Interviewer: The target is an HTH marR-type domain-containing protein from Clostridia, and the binder is an 88-residue minibinder. Here are the two sequences.

Target: MNGIEFLSDSAKLYQNTVMPVCKKYGLTYMEFSVLMFLYNNPQYNTAAQVVAMRHIAKSHVSVSVNSLMEKGLLSGEKCPDKRITRLSVTENGASVAKNGRAAQKEFAEILCGGFSARERETFLTLLNKMGANVADYFNVKRSGYSG

Starting binder: MLKKLLKLIRSIAKSVARKFLGGDKEIEEIPIKIVEKGDIFDIIDFTFEMKKILKEKGGNEESEAYLIILLALAVLYIIEKEEEKKKK

Structure prediction before any mutation:
């Protein structure tokens, strides 16, 4: 399996899992992503902060913010002295975001589909063994690098 | 167990943020704070955003491995947390 292909397919699965919520509330994927960011991170409430997290064009974020405000999912308070709009998720926006979280949880359930409890426990056990092997390696290497 | 797993996830996510966003403190600050204290689904969103950067800059085997491991651990954490709730 190609690592980039797996990550890309997983990203597509995630988008498909959340798309029913997007369709129900008339949201693009970008609008959904902006809403969820603001819902999860109320301490970051400006378009510039969303741009910094999403690493995407400012114009795309601004369009999504304006659309979310028109839909009543975000509200804005303009700060004239700093020319900044501070964004808040409305009650309707929070309701949409809660449905979004349910869809995000479904993504995890699909990706781990068919895993038994024993298989999940084995995965954690193998991960712990890998961690122990790495720790043992660096203990030997650090002893050799004492100079 | 889940507390230790979450700490590992956050440590890996922080290392990924520094590696992928490198050197630009303004760009780096917000993602690092989010992965340190944010919701597990923000870490999943972050993983997919870093995948976009990796795809644009061309493949790097080490960076691919970091993202795969981060995604797998985050998803496993979500499932194990849900299974723990069902037992109570």
């Amino acid at each position: 399996m190609n690592g980039i292909e797996f990550l890309s397919d997983s990203a597509k699965l995630y988008q498909n899992t959340v798309m029913p919520v997007c369709k129900k509330y008339g949201l693009t994927y970008m609008e959904f992503s902006v809403l969820m960011f603001l819902y999860n991170n109320p301490q970051y409430n400006t378009a510039a902060q969303v741009v910094a997290m999403r690493h995407i064009a400012k114009s795309h974020v601004s369009v999504s913010v304006n659309s979310l405000m028109e839909k009543g999912l975000l509200s804005g308070e303009k700060c004239p002295d700093k020319r900044i709009t501070r964004l808040s998720v409305t009650e309707n926006g929070a309701s949409v975001a809660k449905n979004g979280r349910a869809a995000q949880k479904e993504f995890a359930e699909i990706l781990c589909g068919g895993f038994s409890a024993r298989e999940r426990e084995t995965f954690l056990t193998l991960l712990n063994k890998m961690g122990a092997n790495v720790a043992d390696y660096f203990n030997v290497k650090r002893s050799g690098y004492s100079g | 167990m889940l507390k230790k797993l979450l700490k590992l996830i956050r440590s890996i996510a922080k290392s990924v943020a520094r590696k992928f966003l490198g050197g630009d403190k303004e760009i780096e600050e917000i993602p690092i704070k989010i992965v340190e204290k944010g919701d597990i689904f923000d870490i999943i969103d972050f993983t997919f955003e870093m995948k976009k950067i990796l795809k644009e800059k061309g493949g790097n085997e080490e960076s691919e491995a970091y993202l795969i491991i981060l995604l797998a651990l985050a998803v496993l954490y979500i499932i194990e947390k849900e299974e723990e709730k069902k037992k109570k």

Where on the target does the binder sit?

Designer: Mostly on helices. The target offers a greasy surface that includes I4, L7, A11, F107, L111, F123 and L124. Among these are positive charges, R54, R101, K105 and R120, and a polar stretch at N40 and N41. The binder covers it largely with its helices 3 and 4, helped by helix 2. Every structure and every binding effect we discuss is computed, taken from a model's judgment of the interface and not from an experiment.

Interviewer: Start with L76M, in the binder's helix 4. If the parent acquires it, which direction would binding move?

Designer: Probably nowhere; the prediction stays flat, and the parent is unchanged. L76 touches the target's R120, F123 and L124. M76 keeps all three and adds F115. One flexible, greasy side chain replaces another, which probably explains the small effect.

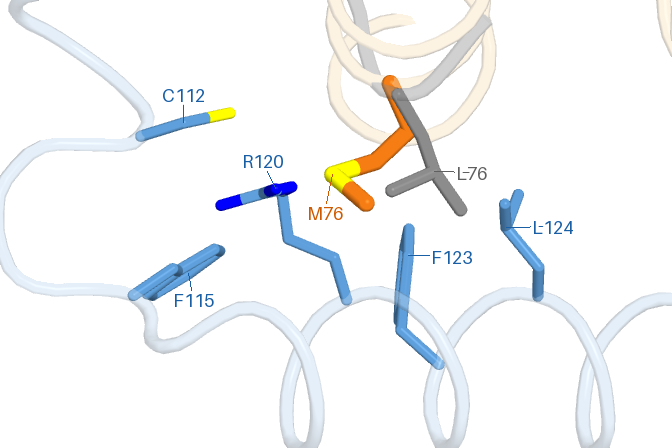
L76M with the old side chain in gray, the new one in orange, and target residues F115, R120, F123 and L124 in blue. Only one of the repeated predictions is pictured each time, with dashes for its possible hydrogen bonds; the text follows the consensus of the predictions, so the two can differ.

Interviewer: Now K51A, in helix 3. Stronger binder, weaker binder, or no change?

Designer: Stronger binder, by prediction, so this mutant becomes the parent. K51 lies against the target's L7, and A51 still touches it. The likely gain is that a charged side chain no longer has to sit against a greasy leucine.

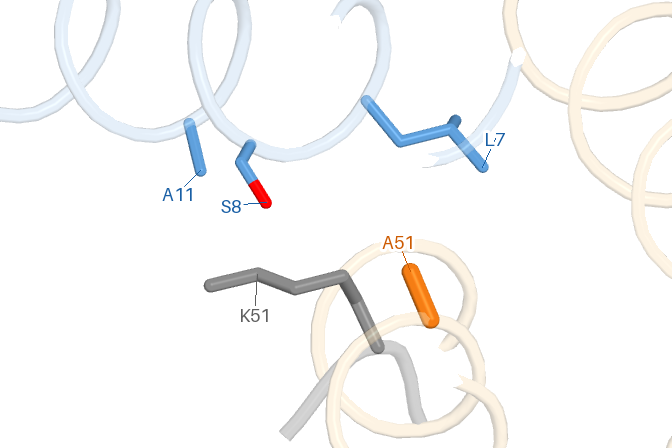
K51A beside L7, S8 and A11 of the target.

Interviewer: The next mutant carries two substitutions, D42P in helix 3 and A72Q in helix 4. Tighter, looser, or same binding?

Designer: Looser, the model expects, and the parent stays. D42 hydrogen-bonds to the target's N41. P42 has no side-chain group to do that and makes only light contact with N40 and N41. Q72 does gain a contact with F123. The lost hydrogen bond is a plausible cause, but the pair can't be split here.

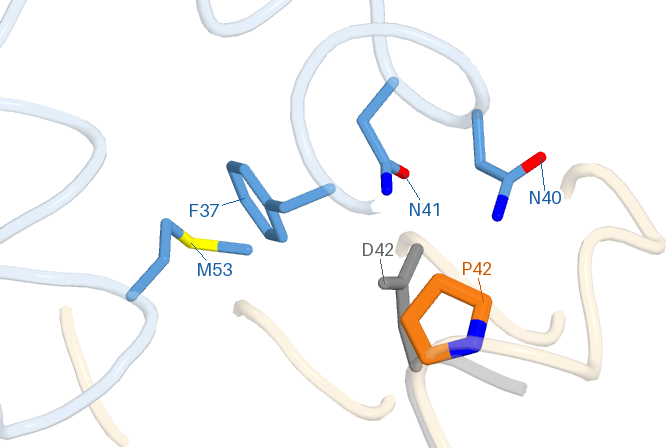
D42P beside F37, N40, N41 and M53 of the target.

Interviewer: Suppose R18L is introduced into helix 1. What happens to binding?

Designer: Probably little change at all, so the parent carries on. Neither R18 nor L18 holds a steady contact with the target. With nothing made or broken there, a flat prediction is unsurprising.

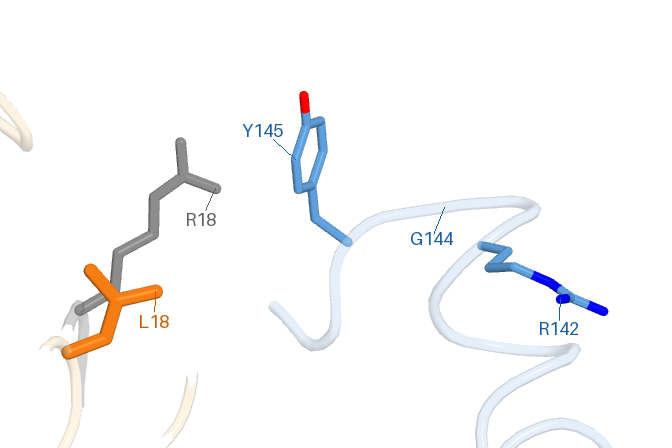
R18L, with R142, G144 and Y145 the nearest target residues drawn.

Interviewer: And E64D, in helix 4? It keeps the charge but shortens the side chain. What does it do?

Designer: It impairs binding, according to the prediction, and the parent is kept. E64 touches the target's I4; D64 touches both I4 and G3. The contacts therefore don't explain the loss.

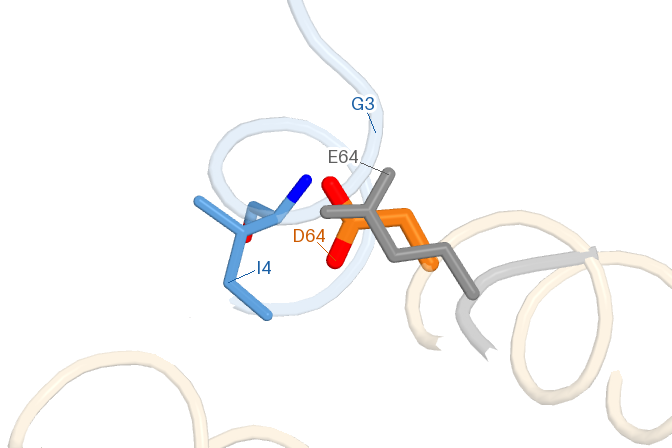
E64D beside G3 and I4 of the target.

Interviewer: Take E64D again, this time together with L71F, also in helix 4. Which way does binding move?

Designer: Downward, most likely, and the parent remains. D64 still touches I4. L71 meets the target's F6, while the larger F71 reaches F6, L7, S10, F107 and L111. All that added contact doesn't bring a better prediction. E64D already scores as a loss alone, so L71F can't be blamed; it simply doesn't make up the difference.

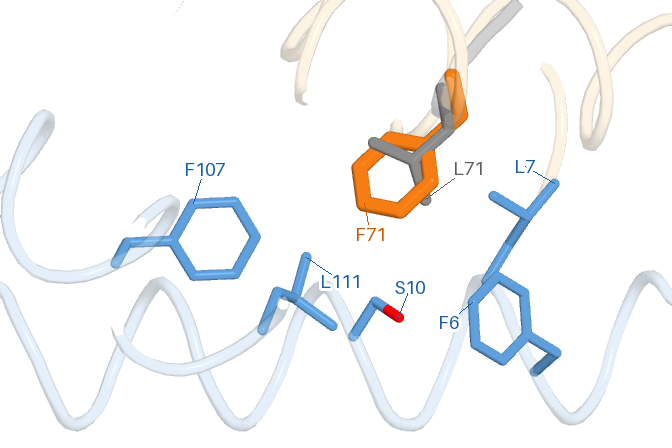
L71F beside F6, L7, S10, F107 and L111 of the target.

Interviewer: F41M, in helix 3, swaps an aromatic ring for a flexible chain. Which bin?

Designer: Weaker binder, in the model's view, so no new parent. F41 lies against the target's Q104 and K105. M41 keeps Q104 and picks up Y14, but loses K105. An aromatic ring can interact favorably with a positive charge, and methionine has no ring to offer.

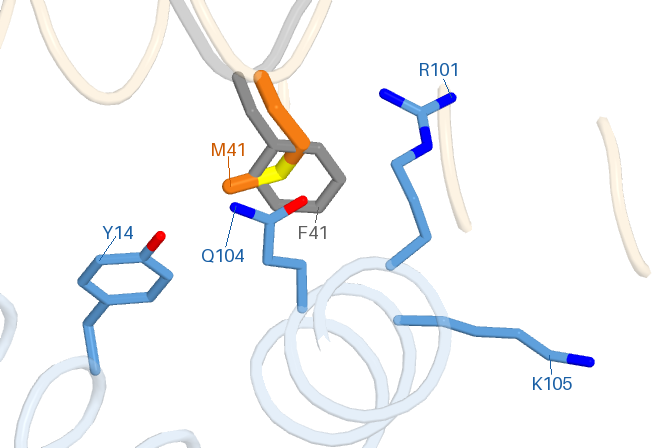
F41M beside Y14, R101, Q104 and K105 of the target.

Interviewer: Another double: E49D in helix 3 and K85N in helix 4. What's the verdict?

Designer: Tighter, by prediction, and this mutant becomes the parent. E49 rests against the target's R54, and D49 forms a salt bridge with it. K85 sits close to K105, a like charge, whereas N85 makes no steady contact. Better charge pairing is the likely theme, though nothing shows which substitution matters more.

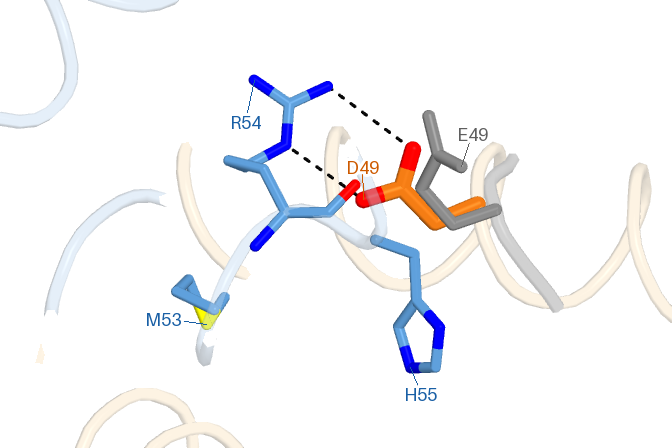
E49D beside M53, R54 and H55 of the target.

Interviewer: Suppose I30F goes into helix 2. Does the bulkier side chain change binding?

Designer: Probably very little, so the parent stays. I30 touches Q49 and A52; F30 turns to F37, N41, Y44 and M53 instead. Meanwhile its neighbors give ground: P31 loses M53, and I34 loses F37 and N41. The gains and losses plausibly cancel.

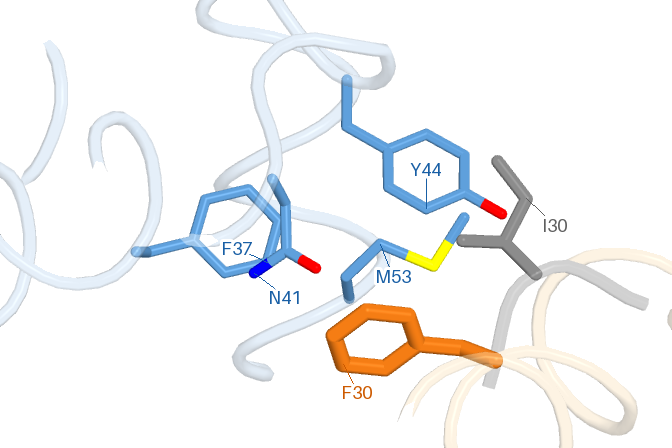
I30F beside F37, N41, Y44 and M53 of the target, with the old binder laid onto the new pose.

Interviewer: Back to position 42, with D42I on its own. What does that do?

Designer: It is predicted to impair binding, and the parent holds. D42 touches N40 and hydrogen-bonds to N41. I42 finds greasy company in F37 and M53 but can't replace the hydrogen bond. That fits the D42P mutant, which lost the same bond. The polar asparagines seem to want a polar partner.

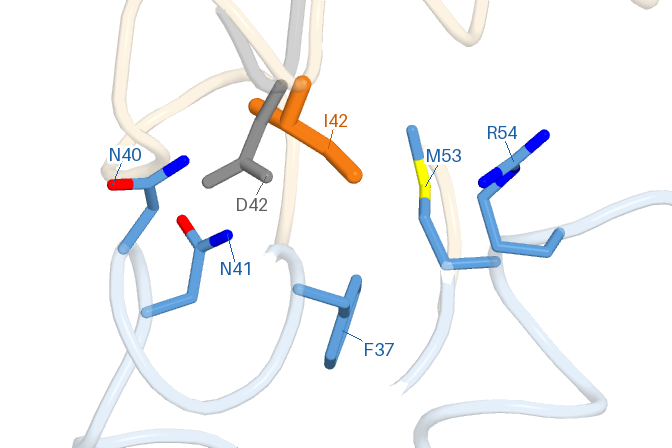
D42I beside F37, N40, N41, M53 and R54 of the target.

Interviewer: Next, E26A in the loop before helix 2, paired with F48T in helix 3. Which direction?

Designer: Downward, most likely, and by a large margin; the parent stays. F48 fills a spot against S10, A11, Y14 and F107. The much smaller T48 keeps only A11 and Y14. Position 26 has no steady target contact before or after, so the lost aromatic bulk is the likelier cause, though the two aren't tested apart.

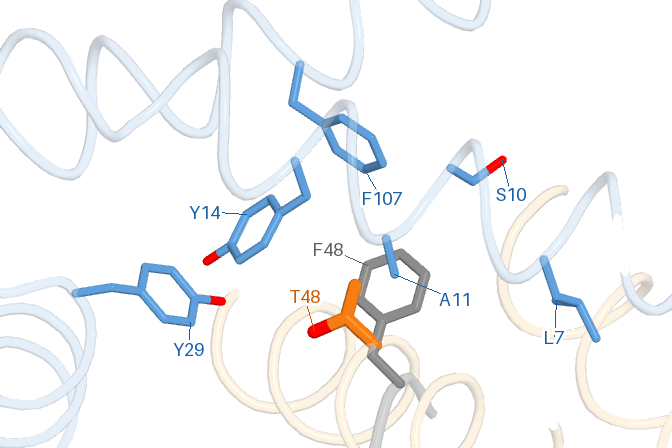
F48T beside L7, S10, A11, Y14, Y29 and F107 of the target.

Interviewer: Y66A, in helix 4, also removes an aromatic ring. Stronger, weaker, or no change?

Designer: No change, as predicted, so the parent is the same. Y66 touches the target's V134 and F138, and A66 keeps only F138. The ring's extra contact appears to contribute little here.

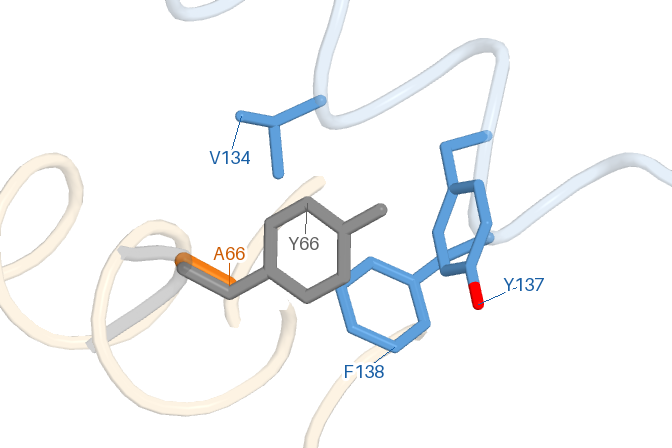
Y66A beside V134, Y137 and F138 of the target.

Interviewer: Two substitutions in helix 4: E64R, which reverses a charge, and L76Q, which makes a greasy position polar. Tighter, looser, or same?

Designer: Looser, the model suggests, and the parent is retained. R64 keeps I4 but loses G3. Q76 keeps F123 but loses R120 and L124. A polar side chain is a poor match for F123 and L124, which may be part of the reason, but the two effects can't be separated.

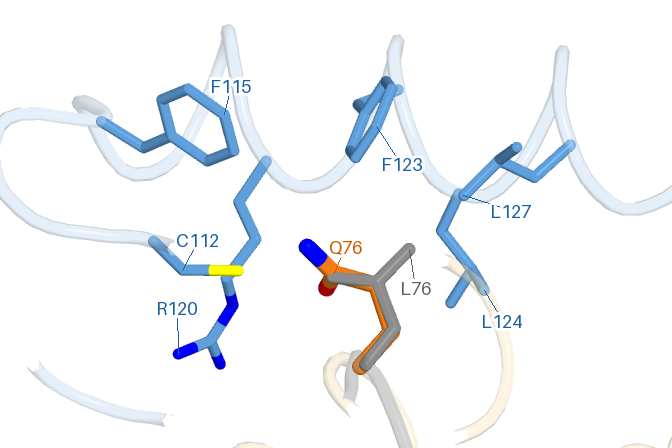
L76Q beside C112, F115, R120, F123, L124 and L127 of the target.

Interviewer: Suppose F41M is introduced again, now in the current parent. What happens?

Designer: Binding would probably weaken, as it did in the earlier parent, so this one is set aside too. M41 again keeps Q104 and loses K105. Elsewhere, I44 lets go of F107, and E80 loses its salt bridge with R120. The missing ring remains the simplest explanation.

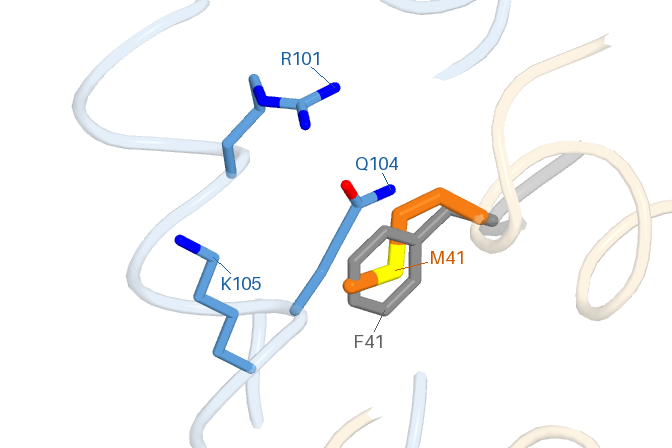
F41M in the later parent, beside R101, Q104 and K105 of the target.

Interviewer: P31D, in helix 2, puts a charge where there was a proline. What does it do?

Designer: It impairs binding, by prediction, and the parent stands. P31 rests against the target's M53. D31 gives that up for a hydrogen bond to H55, and D45 loses its own hydrogen bond to Y14. A charged group is probably a poor substitute beside greasy M53.

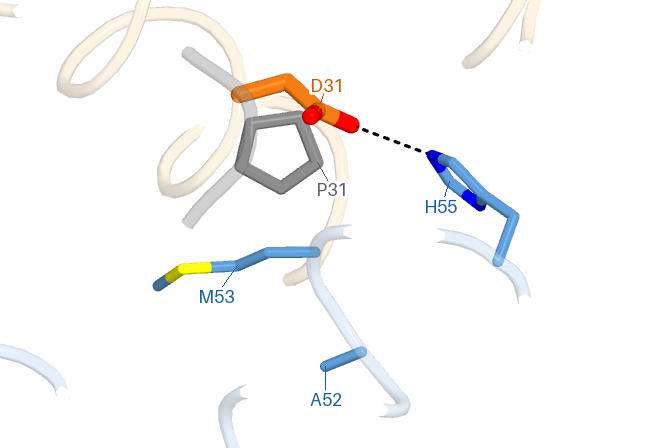
P31D beside A52, M53 and H55 of the target.

Interviewer: L76M comes up once more, now in the current parent. Which way does binding move?

Designer: Upward, most likely, and this mutant becomes the parent. M76 touches R120, F123 and L124, just as L76 does, and two contacts elsewhere are lost. The contacts don't explain the gain. The same substitution was flat in the starting design, so the surrounding sequence may matter.

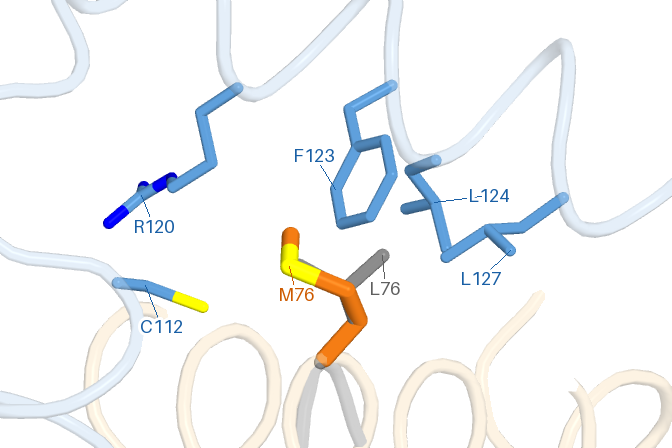
L76M in the later parent, beside C112, R120, F123, L124 and L127 of the target.

Interviewer: So which design comes out best?

Designer: That last mutant, which carries K51A, E49D, K85N and L76M. It is predicted to bind far better than the starting design, and the model is confident of its interface. Whether it really binds is unknown.

Final binder: MLKKLLKLIRSIAKSVARKFLGGDKEIEEIPIKIVEKGDIFDIIDFTFDMAKILKEKGGNEESEAYLIILLALAVMYIIEKEEENKKK

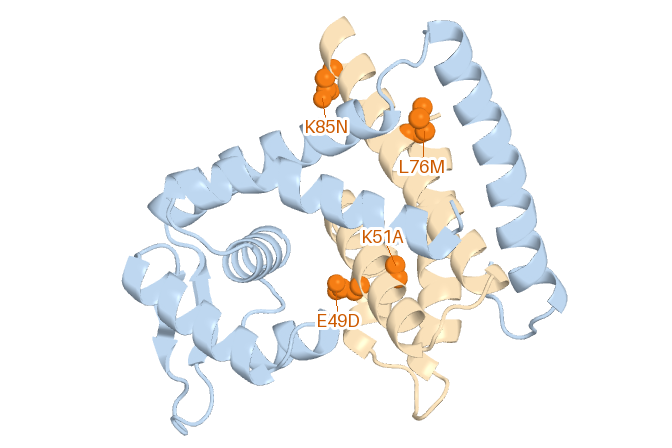
The whole final complex, with the target in pale blue, the binder in pale orange, and the side chains that differ from the start as orange spheres.

Interviewer: What does this target want from a binder?

Designer: The predictions favor matching each patch with its own chemistry. Position 48 appears to want a large aromatic against S10, A11, Y14 and F107, though its costly loss came alongside E26A. Position 41 wants an aromatic near Q104 and K105; methionine falls short twice. Position 42 wants aspartate for N41, since neither proline nor isoleucine keeps that hydrogen bond.

Against greasy residues, the predictions favor uncharged side chains: alanine at 51 by L7, proline at 31 by M53, and leucine or, in the later parent, methionine at 76 by F123 and L124. Glutamine at 76 looks unhelpful, but it was tried only with E64R. Position 64 favors glutamate, for reasons the contacts don't show.

For charge, aspartate at 49 facing R54 and no lysine at 85 near K105 look favorable as a pair. Positions 18, 30 and 66 tolerate the changes tried. The things to avoid are charge against greasy patches, lost aromatic bulk at 48, and the assumption that extra contacts always improve the prediction: L71F adds several without rescuing its mutant.